# Binder design against a DUF309 domain-containing protein

The target is a DUF309 domain-containing protein from Intrasporangiaceae.

Target sequence: MSEIDHRRLGVDLYNATWDLLEQTDRSPEDDDEMLARAHASMYHWGRYDGVQPENMGRGHWLVSRVHAVLGQPDAAAYHAARYVTIARGGAGEPWDLAAALEASARAAGLGGDFEAADRFEAEAREVLATMDDPEDREVVEKDLATLPQRP

Starting minibinder: QRTADMSEAELDALAAELSPPSRAALAMFRAVRRGTPTDEQVEFARAHMFRIRFSAELRPIYKAVMRLHHDGHDLSPRGRAIVEALSAVQ

Predicted structure:
């Protein structure tokens, strides 16, 4: 009778993860829900027959961000690296690689490796400098402005 | 094709494919382009700005609003407030 609409669930769970990411006062139960939603979003994208590599890459970005917000830099780094691999493979738009490198810089900085974070940020900015679309540059530049700071 | 360049007919077709929150965002873009955004649409932009940037359905709409601004489109005061909200750092 009903078919699971995997694409719709991927989109809706992505948006529902942002409902929680935008909160400043999450309970531990909210944190658990946020992490579950991010992974479920990526799971459903993966079950969608029409999925493209960039859909999976952007799913990895969201999961990386959630792990970063929860103070889990190793998991954040893993998913950022998966996105880097997908974007270097040519998937998506030029901004995808820049966003993946931003996520890698964020994870490295959260883990205390600021030398790696600096290298990732420099690579992201090199990619941004080659891009023609100013709106795409702005999105990633604004995320770079919020990277963890050196003590 | 960039959303900012779509005709009203093309935007009607796009809206039919979108989830309700994404339709609301598209309506916001259309109102900004027309010079008639509402206070409710300004508040929508403020409340959901980061979601608008990264969602598969919302990112093109975000880009469409920012394209109007970057191309020098004559924005109403509420249109400028929407651009400001969408430009805010996380």
């Amino acid at each position: 009778m009903s078919e699971i609409d995997h694409r719709r669930l991927g989109v809706d769970l992505y948006n529902a993860t942002w409902d929680l990411l935008e909160q400043t006062d999450r309970s531990p139960e909210d944190d658990d829900e946020m992490l579950a939603r991010a992974h479920a979003s990526m799971y459903h994208w993966g079950r969608y027959d029409g999925v493209q590599p960039e859909n999976m890459g952007r799913g990895h970005w969201l999961v990386s961000r959630v792990h970063a917000v929860l103070g889990q830099p190793d998991a954040a780094a893993y998913h950022a690296a998966r996105y880097v691999t997908i974007a270097r493979g040519g998937a998506g738009e030029p901004w995808d690689l820049a966003a993946a490198l931003e996520a890698s810089a964020r994870a490295a900085g959260l883990g205390g490796d600021f030398e790696a974070a600096d290298r990732f940020e420099a690579e992201a900015r090199e990619v941004l400098a080659t891009m023609d679309d100013p709106e795409d540059r702005e999105v990633v530049e604004k995320d770079l402005a919020t990277l963890p700071q050196r003590p | 094709q960039r959303t900012a360049d779509m005709s009203e007919a093309e935007l009607d077709a796009l809206a039919a494919e979108l989830s309700p929150p994404s339709r609301a965002a598209l309506a916001m873009f259309r109102a900004v382009r027309r010079g008639t955004p509402t206070d409710e649409q300004v508040e929508f932009a403020r409340a959901h700005m980061f979601r608008i940037r990264f969602s598969a359905e919302l990112r093109p709409i975000y880009k469409a609003v920012m394209r109007l601004h970057h191309d020098g489109h004559d924005l109403s005061p509420r249109g400028r407030a929407i651009v400001e909200a969408l430009s805010a750092v996380q």

All structures and binding changes here are computed predictions, not laboratory observations.

## Mutant 1

Q: Binder Arg59, on helix 4, rests against target Trp95 and Val139 and forms a salt bridge with Asp136. Is binding predicted to improve with Arg59His?

A: No, it worsens, and the starting design remains the incumbent. The mutant cannot be placed reliably on the target. Histidine, shorter and mostly neutral, probably cannot replace the salt bridge.

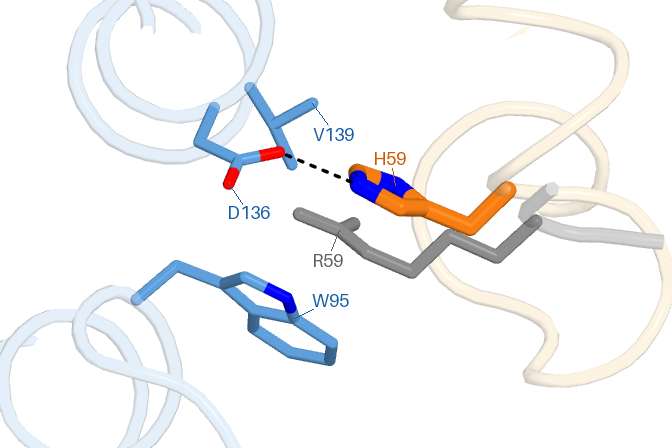
Arg59His, with the old side chain gray, the new one orange, and target Trp95, Asp136 and Val139 blue. Only one of the repeated predictions is pictured each time, with dashes for its possible hydrogen bonds; the text goes by what most predictions agree on, which may be fewer bonds.

## Mutant 2

Q: Binder Arg51 lies against target Trp18 and pairs with Asp19 and Glu22, while binder Met66 grazes target Glu135 and Glu138. With Arg51Val and Met66Trp, is modelled binding stronger or weaker?

A: Weaker. No dependable bound structure emerges. Lost salt bridges or tryptophan's bulk could be responsible.

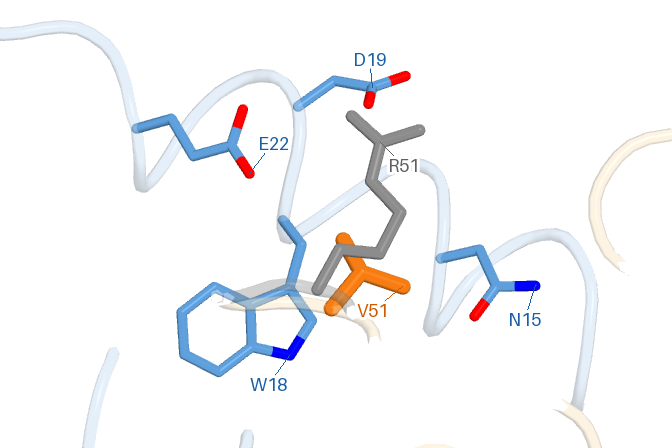
Arg51Val beside target Trp18, Asp19 and Glu22.

## Mutant 3

Q: Binder Tyr62 touches target Val139, and binder Lys63 forms salt bridges with target Asp133 and Asp136. How would binding shift with Tyr62Ile and Lys63Glu?

A: It is predicted to weaken. The new contacts are uncertain. The aspartates would plausibly repel glutamate, though losing the tyrosine ring may also matter.

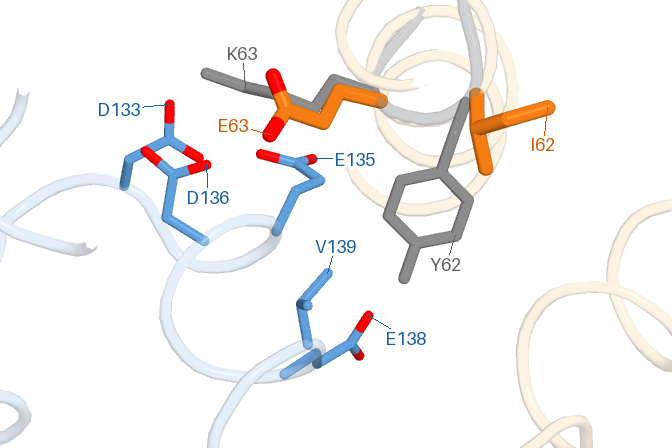
Tyr62Ile and Lys63Glu laid onto the incumbent's pose, near target Asp133, Asp136 and Val139.

## Mutant 4

Q: Besides pairing with those aspartates, binder Lys63 leans on target Glu135. What affinity change is expected from Lys63His alone?

A: A decrease. The model settles on no clear binding arrangement, but the result suggests that this acidic patch favors lysine's charge and reach.

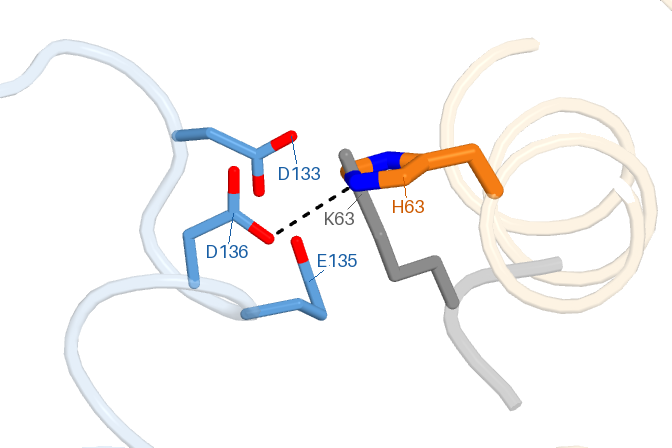
Lys63His with target Asp133, Glu135 and Asp136.

## Mutant 5

Q: Binder Phe54, on helix 3, sits among target Tyr14, Trp18, Trp61, Val139 and Asp143, with a backbone hydrogen bond to Tyr14. Is binding predicted to improve with Phe54His?

A: Yes, greatly, and this mutant becomes the incumbent. His54 loses touch with Tyr14, keeps the other neighbors and hydrogen-bonds to Asp143. Histidine probably suits the pocket because it offers both a flat ring for the tryptophans and a polar partner for the carboxylate.

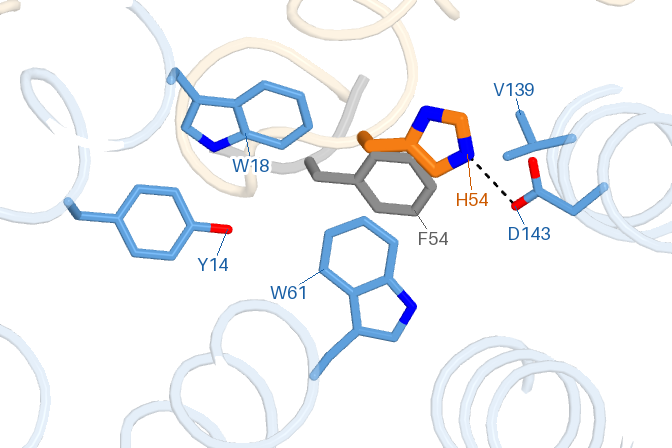
Phe54His among target Tyr14, Trp18, Trp61, Val139 and Asp143.

## Mutant 6

Q: Binder Arg59 and Lys63 both form salt bridges with target Asp136, and the lysine also reaches Asp133. Do Arg59Val and Lys63Tyr make computed binding stronger or weaker?

A: Much weaker. The mutant has no trustworthy placement. Removing both positive charges likely leaves the aspartates without good partners.

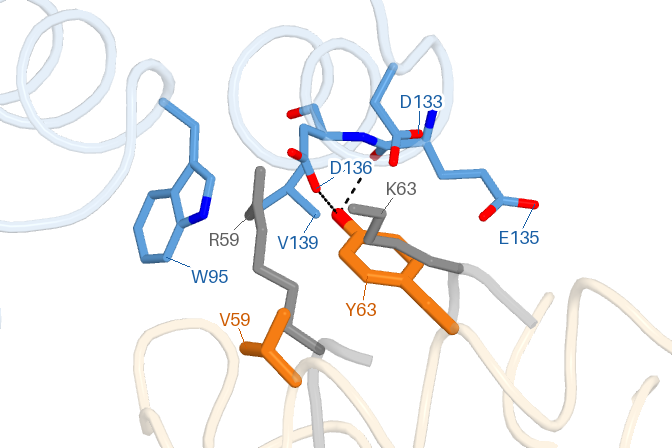
Arg59Val and Lys63Tyr near target Trp95, Asp133 and Asp136.

## Mutant 7

Q: Gln90, the binder's last residue, rests on target Thr146. How would binding respond to Gln90Glu?

A: It is predicted to stay about level, so the incumbent stands. Glu90 only brushes Thr146, and binder Arg53 loses contact with target Val139. These contacts may contribute little.

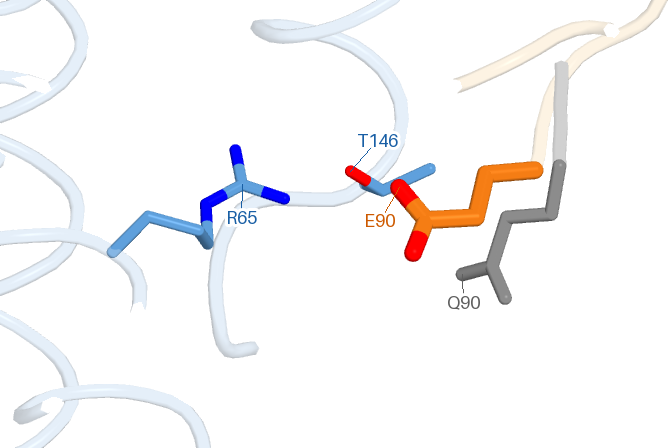
Gln90Glu with target Arg65 and Thr146.

## Mutant 8

Q: Binder Ser19, in a loop, skims target Asn15, and binder Met66 lightly touches target Glu135 and Glu138. What is the expected affinity change for Ser19Asp with Met66Ile?

A: None to speak of, and neither edit is kept. The new aspartate hydrogen-bonds to Asn15, and the isoleucine settles against Glu135. These contacts may only repay the cost of displacing water.

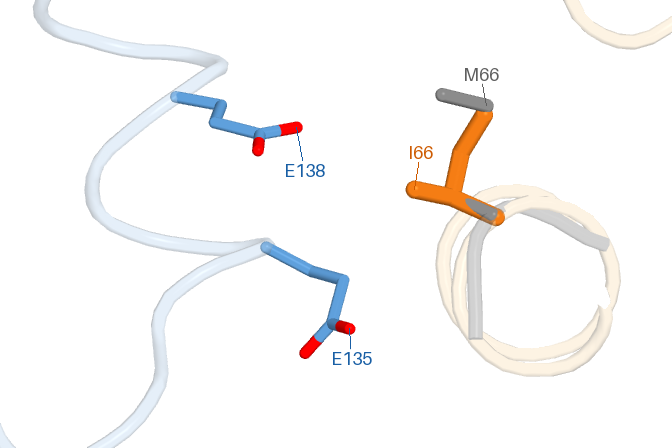
Met66Ile beside target Glu135 and Glu138.

## Mutant 9

Q: Binder Phe50, on helix 3, contacts target Trp18, Trp61 and Arg65, while binder Arg78, on helix 5, has no lasting target partner. Do Phe50Gln and Arg78Lys improve predicted binding?

A: No, it is about the same, and the incumbent stays. Gln50 keeps only Trp18, while binder His54 trades contact with target Val139 for a backbone hydrogen bond to Tyr14. The phenyl ring appears dispensable.

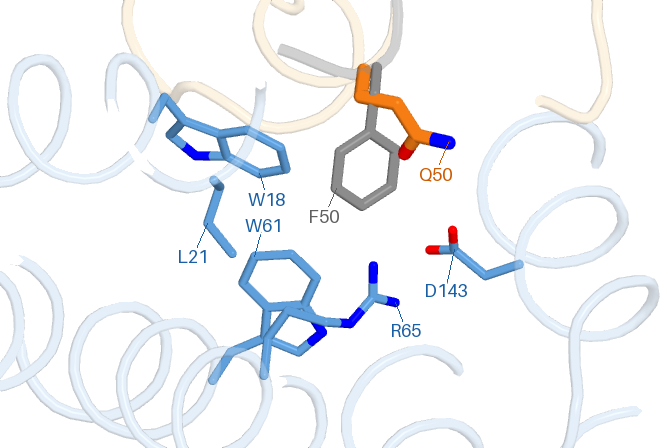
Phe50Gln near target Trp18, Trp61 and Arg65.

## Mutant 10

Q: Binder loop residue Ser55 grazes target Tyr14 and Trp18, and binder Lys63 bridges target Asp133 and Asp136. Stronger or weaker: which describes modelled binding with Ser55Val and Lys63Arg?

A: Weaker. Val55 packs against both aromatic residues, and Arg63 pairs with target Glu93 and Asp136, leaving Asp133. Positive charge alone may not suffice at 63, although the valine could equally be at fault.

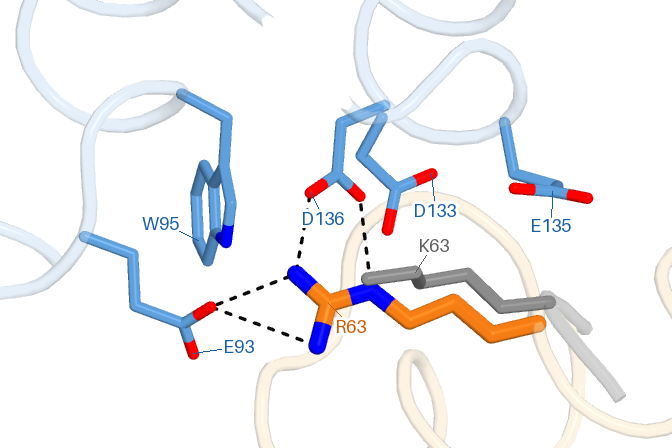
Lys63Arg with target Glu93, Asp133 and Asp136.

## Mutant 11

Q: Binder Arg59 lies along target Trp95 and Val139 and, like binder Lys63, pairs with target Asp136. How would binding shift with Arg59Phe and Lys63His?

A: It is predicted to weaken sharply. Phe59 touches all three target residues, and His63 hydrogen-bonds to target Asp133, but neither forms a salt bridge. Packing seems a poor substitute for charge here, even though binder Arg2 now pairs with both aspartates.

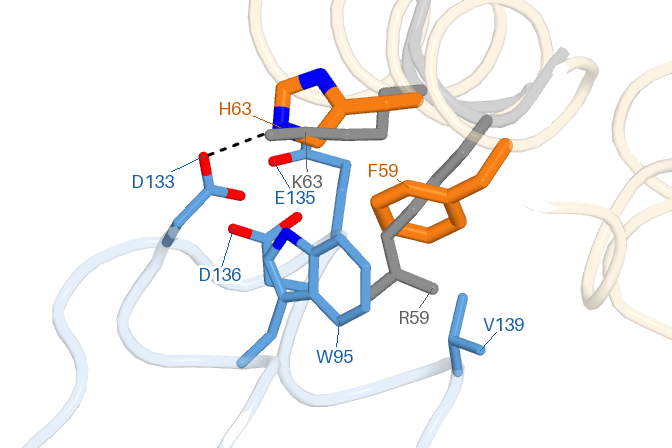
Arg59Phe and Lys63His near target Trp95, Asp133, Asp136 and Val139.

## Mutant 12

Q: Binder Ser19 just reaches target Asn15, and binder Arg59 engages target Trp95, Asp136 and Val139. What affinity change is expected from Ser19Ala with Arg59His?

A: A decrease. Ala19 still skims Asn15. His59 keeps Trp95, loses Val139 and meets Asp136 with a hydrogen bond in place of the salt bridge. Since Arg59His also hurts on its own, it is the likelier cause.

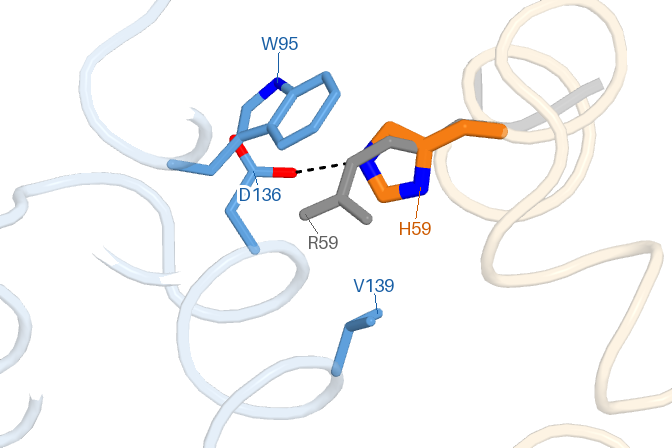
Arg59His beside target Trp95, Asp136 and Val139.

## Mutant 13

Q: Binder His70, on helix 4, and Ala88, in the tail, make glancing contact with target Glu135 and Lys142, respectively. Is binding predicted to improve with His70Trp and Ala88Asp?

A: No, it is far worse. The complex cannot be modelled reliably, and the faint original contacts do not explain so large a loss.

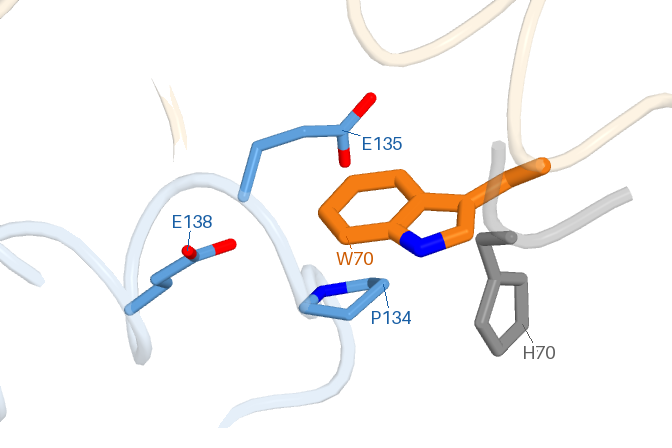
His70Trp with target Pro134, Glu135 and Glu138.

## Mutant 14

Q: Binder Arg51 pairs with target Asp19 and Glu22, touches Trp18 and hydrogen-bonds to the Asn15 backbone. Binder loop residue Ala56 brushes target Tyr14 and Arg58. With Arg51Gln and Ala56Pro, is computed binding stronger or weaker?

A: Neither; it is about equal, and the incumbent holds. Gln51 contacts Asn15, Trp18 and Glu22 without salt bridges, while Pro56 nestles against Tyr14 and Arg58. Binder Ser55 and Glu57 also gain contacts, so the loop may offset the lost charge.

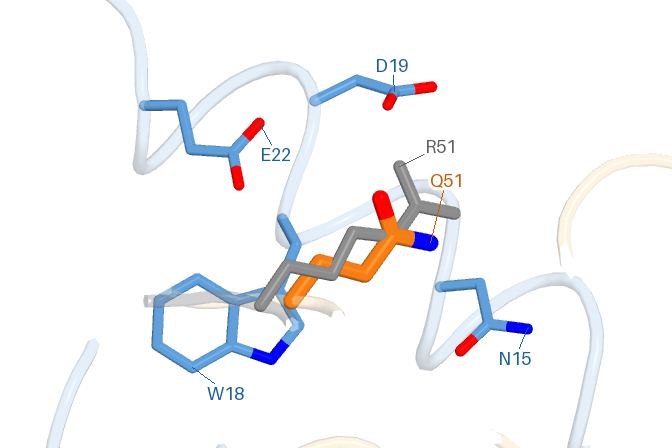
Arg51Gln near target Asn15, Trp18, Asp19 and Glu22.

## Mutant 15

Q: Binder Phe50 lies against target Trp18, Trp61 and Arg65, and binder Ala56 scarcely meets target Tyr14 and Arg58. How would binding shift with Phe50Gln and Ala56Pro together?

A: It is predicted to strengthen, and both edits join the incumbent. Gln50 touches only Trp18, and Pro56 presses against Tyr14 and Arg58. Proline may fill space and stiffen the loop, this time with binder Arg51's salt bridges intact, but neither edit is tested alone.

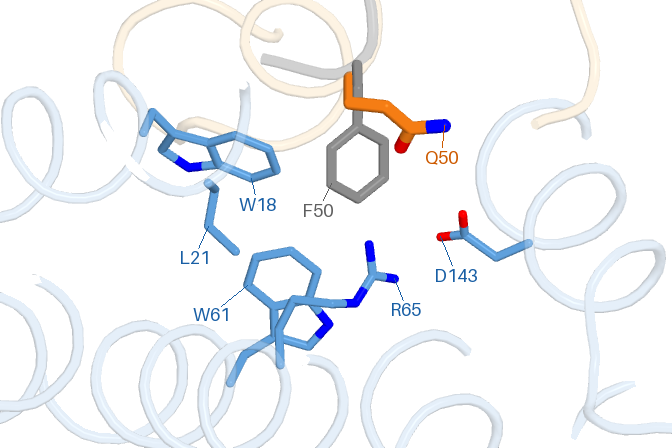
Phe50Gln beside target Trp18, Trp61 and Arg65.

## Mutant 16

Q: Binder Ser22, on helix 2, makes no persistent target contact, while binder His70 now hydrogen-bonds to target Glu135 and Glu138. What is the expected affinity change for Ser22Gly with His70Arg?

A: An increase, and both edits are kept. Arg70 rests on target Pro134 and forms a salt bridge with Glu135. That charge pairing is a plausible cause, though the glycine may contribute.

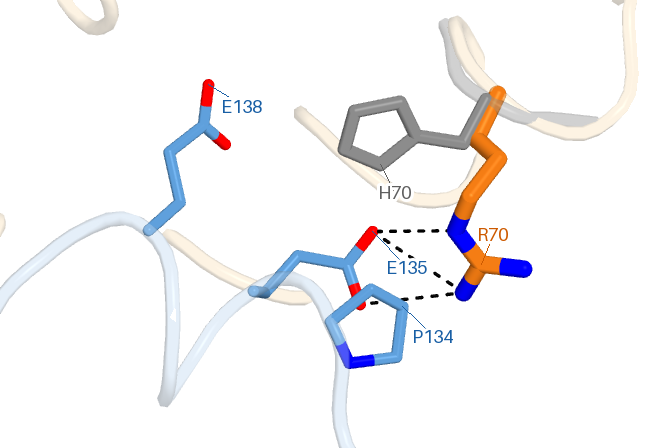
His70Arg with target Pro134, Glu135 and Glu138.

## What the target wants

The best design is mutant 16, which carries Ser22Gly, Phe50Gln, Phe54His, Ala56Pro and His70Arg and is predicted to bind far better than the start.

Final sequence: QRTADMSEAELDALAAELSPPGRAALAMFRAVRRGTPTDEQVEFARAHMQRIRHSPELRPIYKAVMRLHRDGHDLSPRGRAIVEALSAVQ

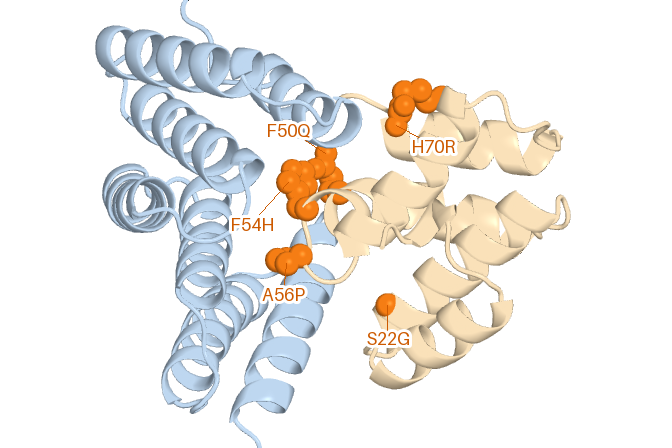
The final complex, with the target pale blue, the binder pale orange and side chains that differ from the start as orange spheres.

The predictions favor histidine at binder position 54, where a polar ring can sit against target Trp18 and Trp61 while hydrogen-bonding to Asp143. This is the only gain traced to a single edit. Nearby, they favor glutamine at binder position 50 together with proline at 56, with Arg51 retained opposite target Asp19 and Glu22.

Along binder helix 4, they favor long, positive side chains: Arg59 for target Asp136, Lys63 for target Asp133 and Asp136, and Arg70, tested only alongside Gly22, for target Glu135.

Above all, the predictions argue against replacing binder Arg59 or Lys63, since every mutant that does so fares worse. Tryptophan at binder position 66 or 70 and aspartate at 88 are also suspect, though each appears only in a paired edit. Extra contacts at the margins do not reliably improve modelled binding, while matching the target's carboxylates with suitable partners appears to count for more.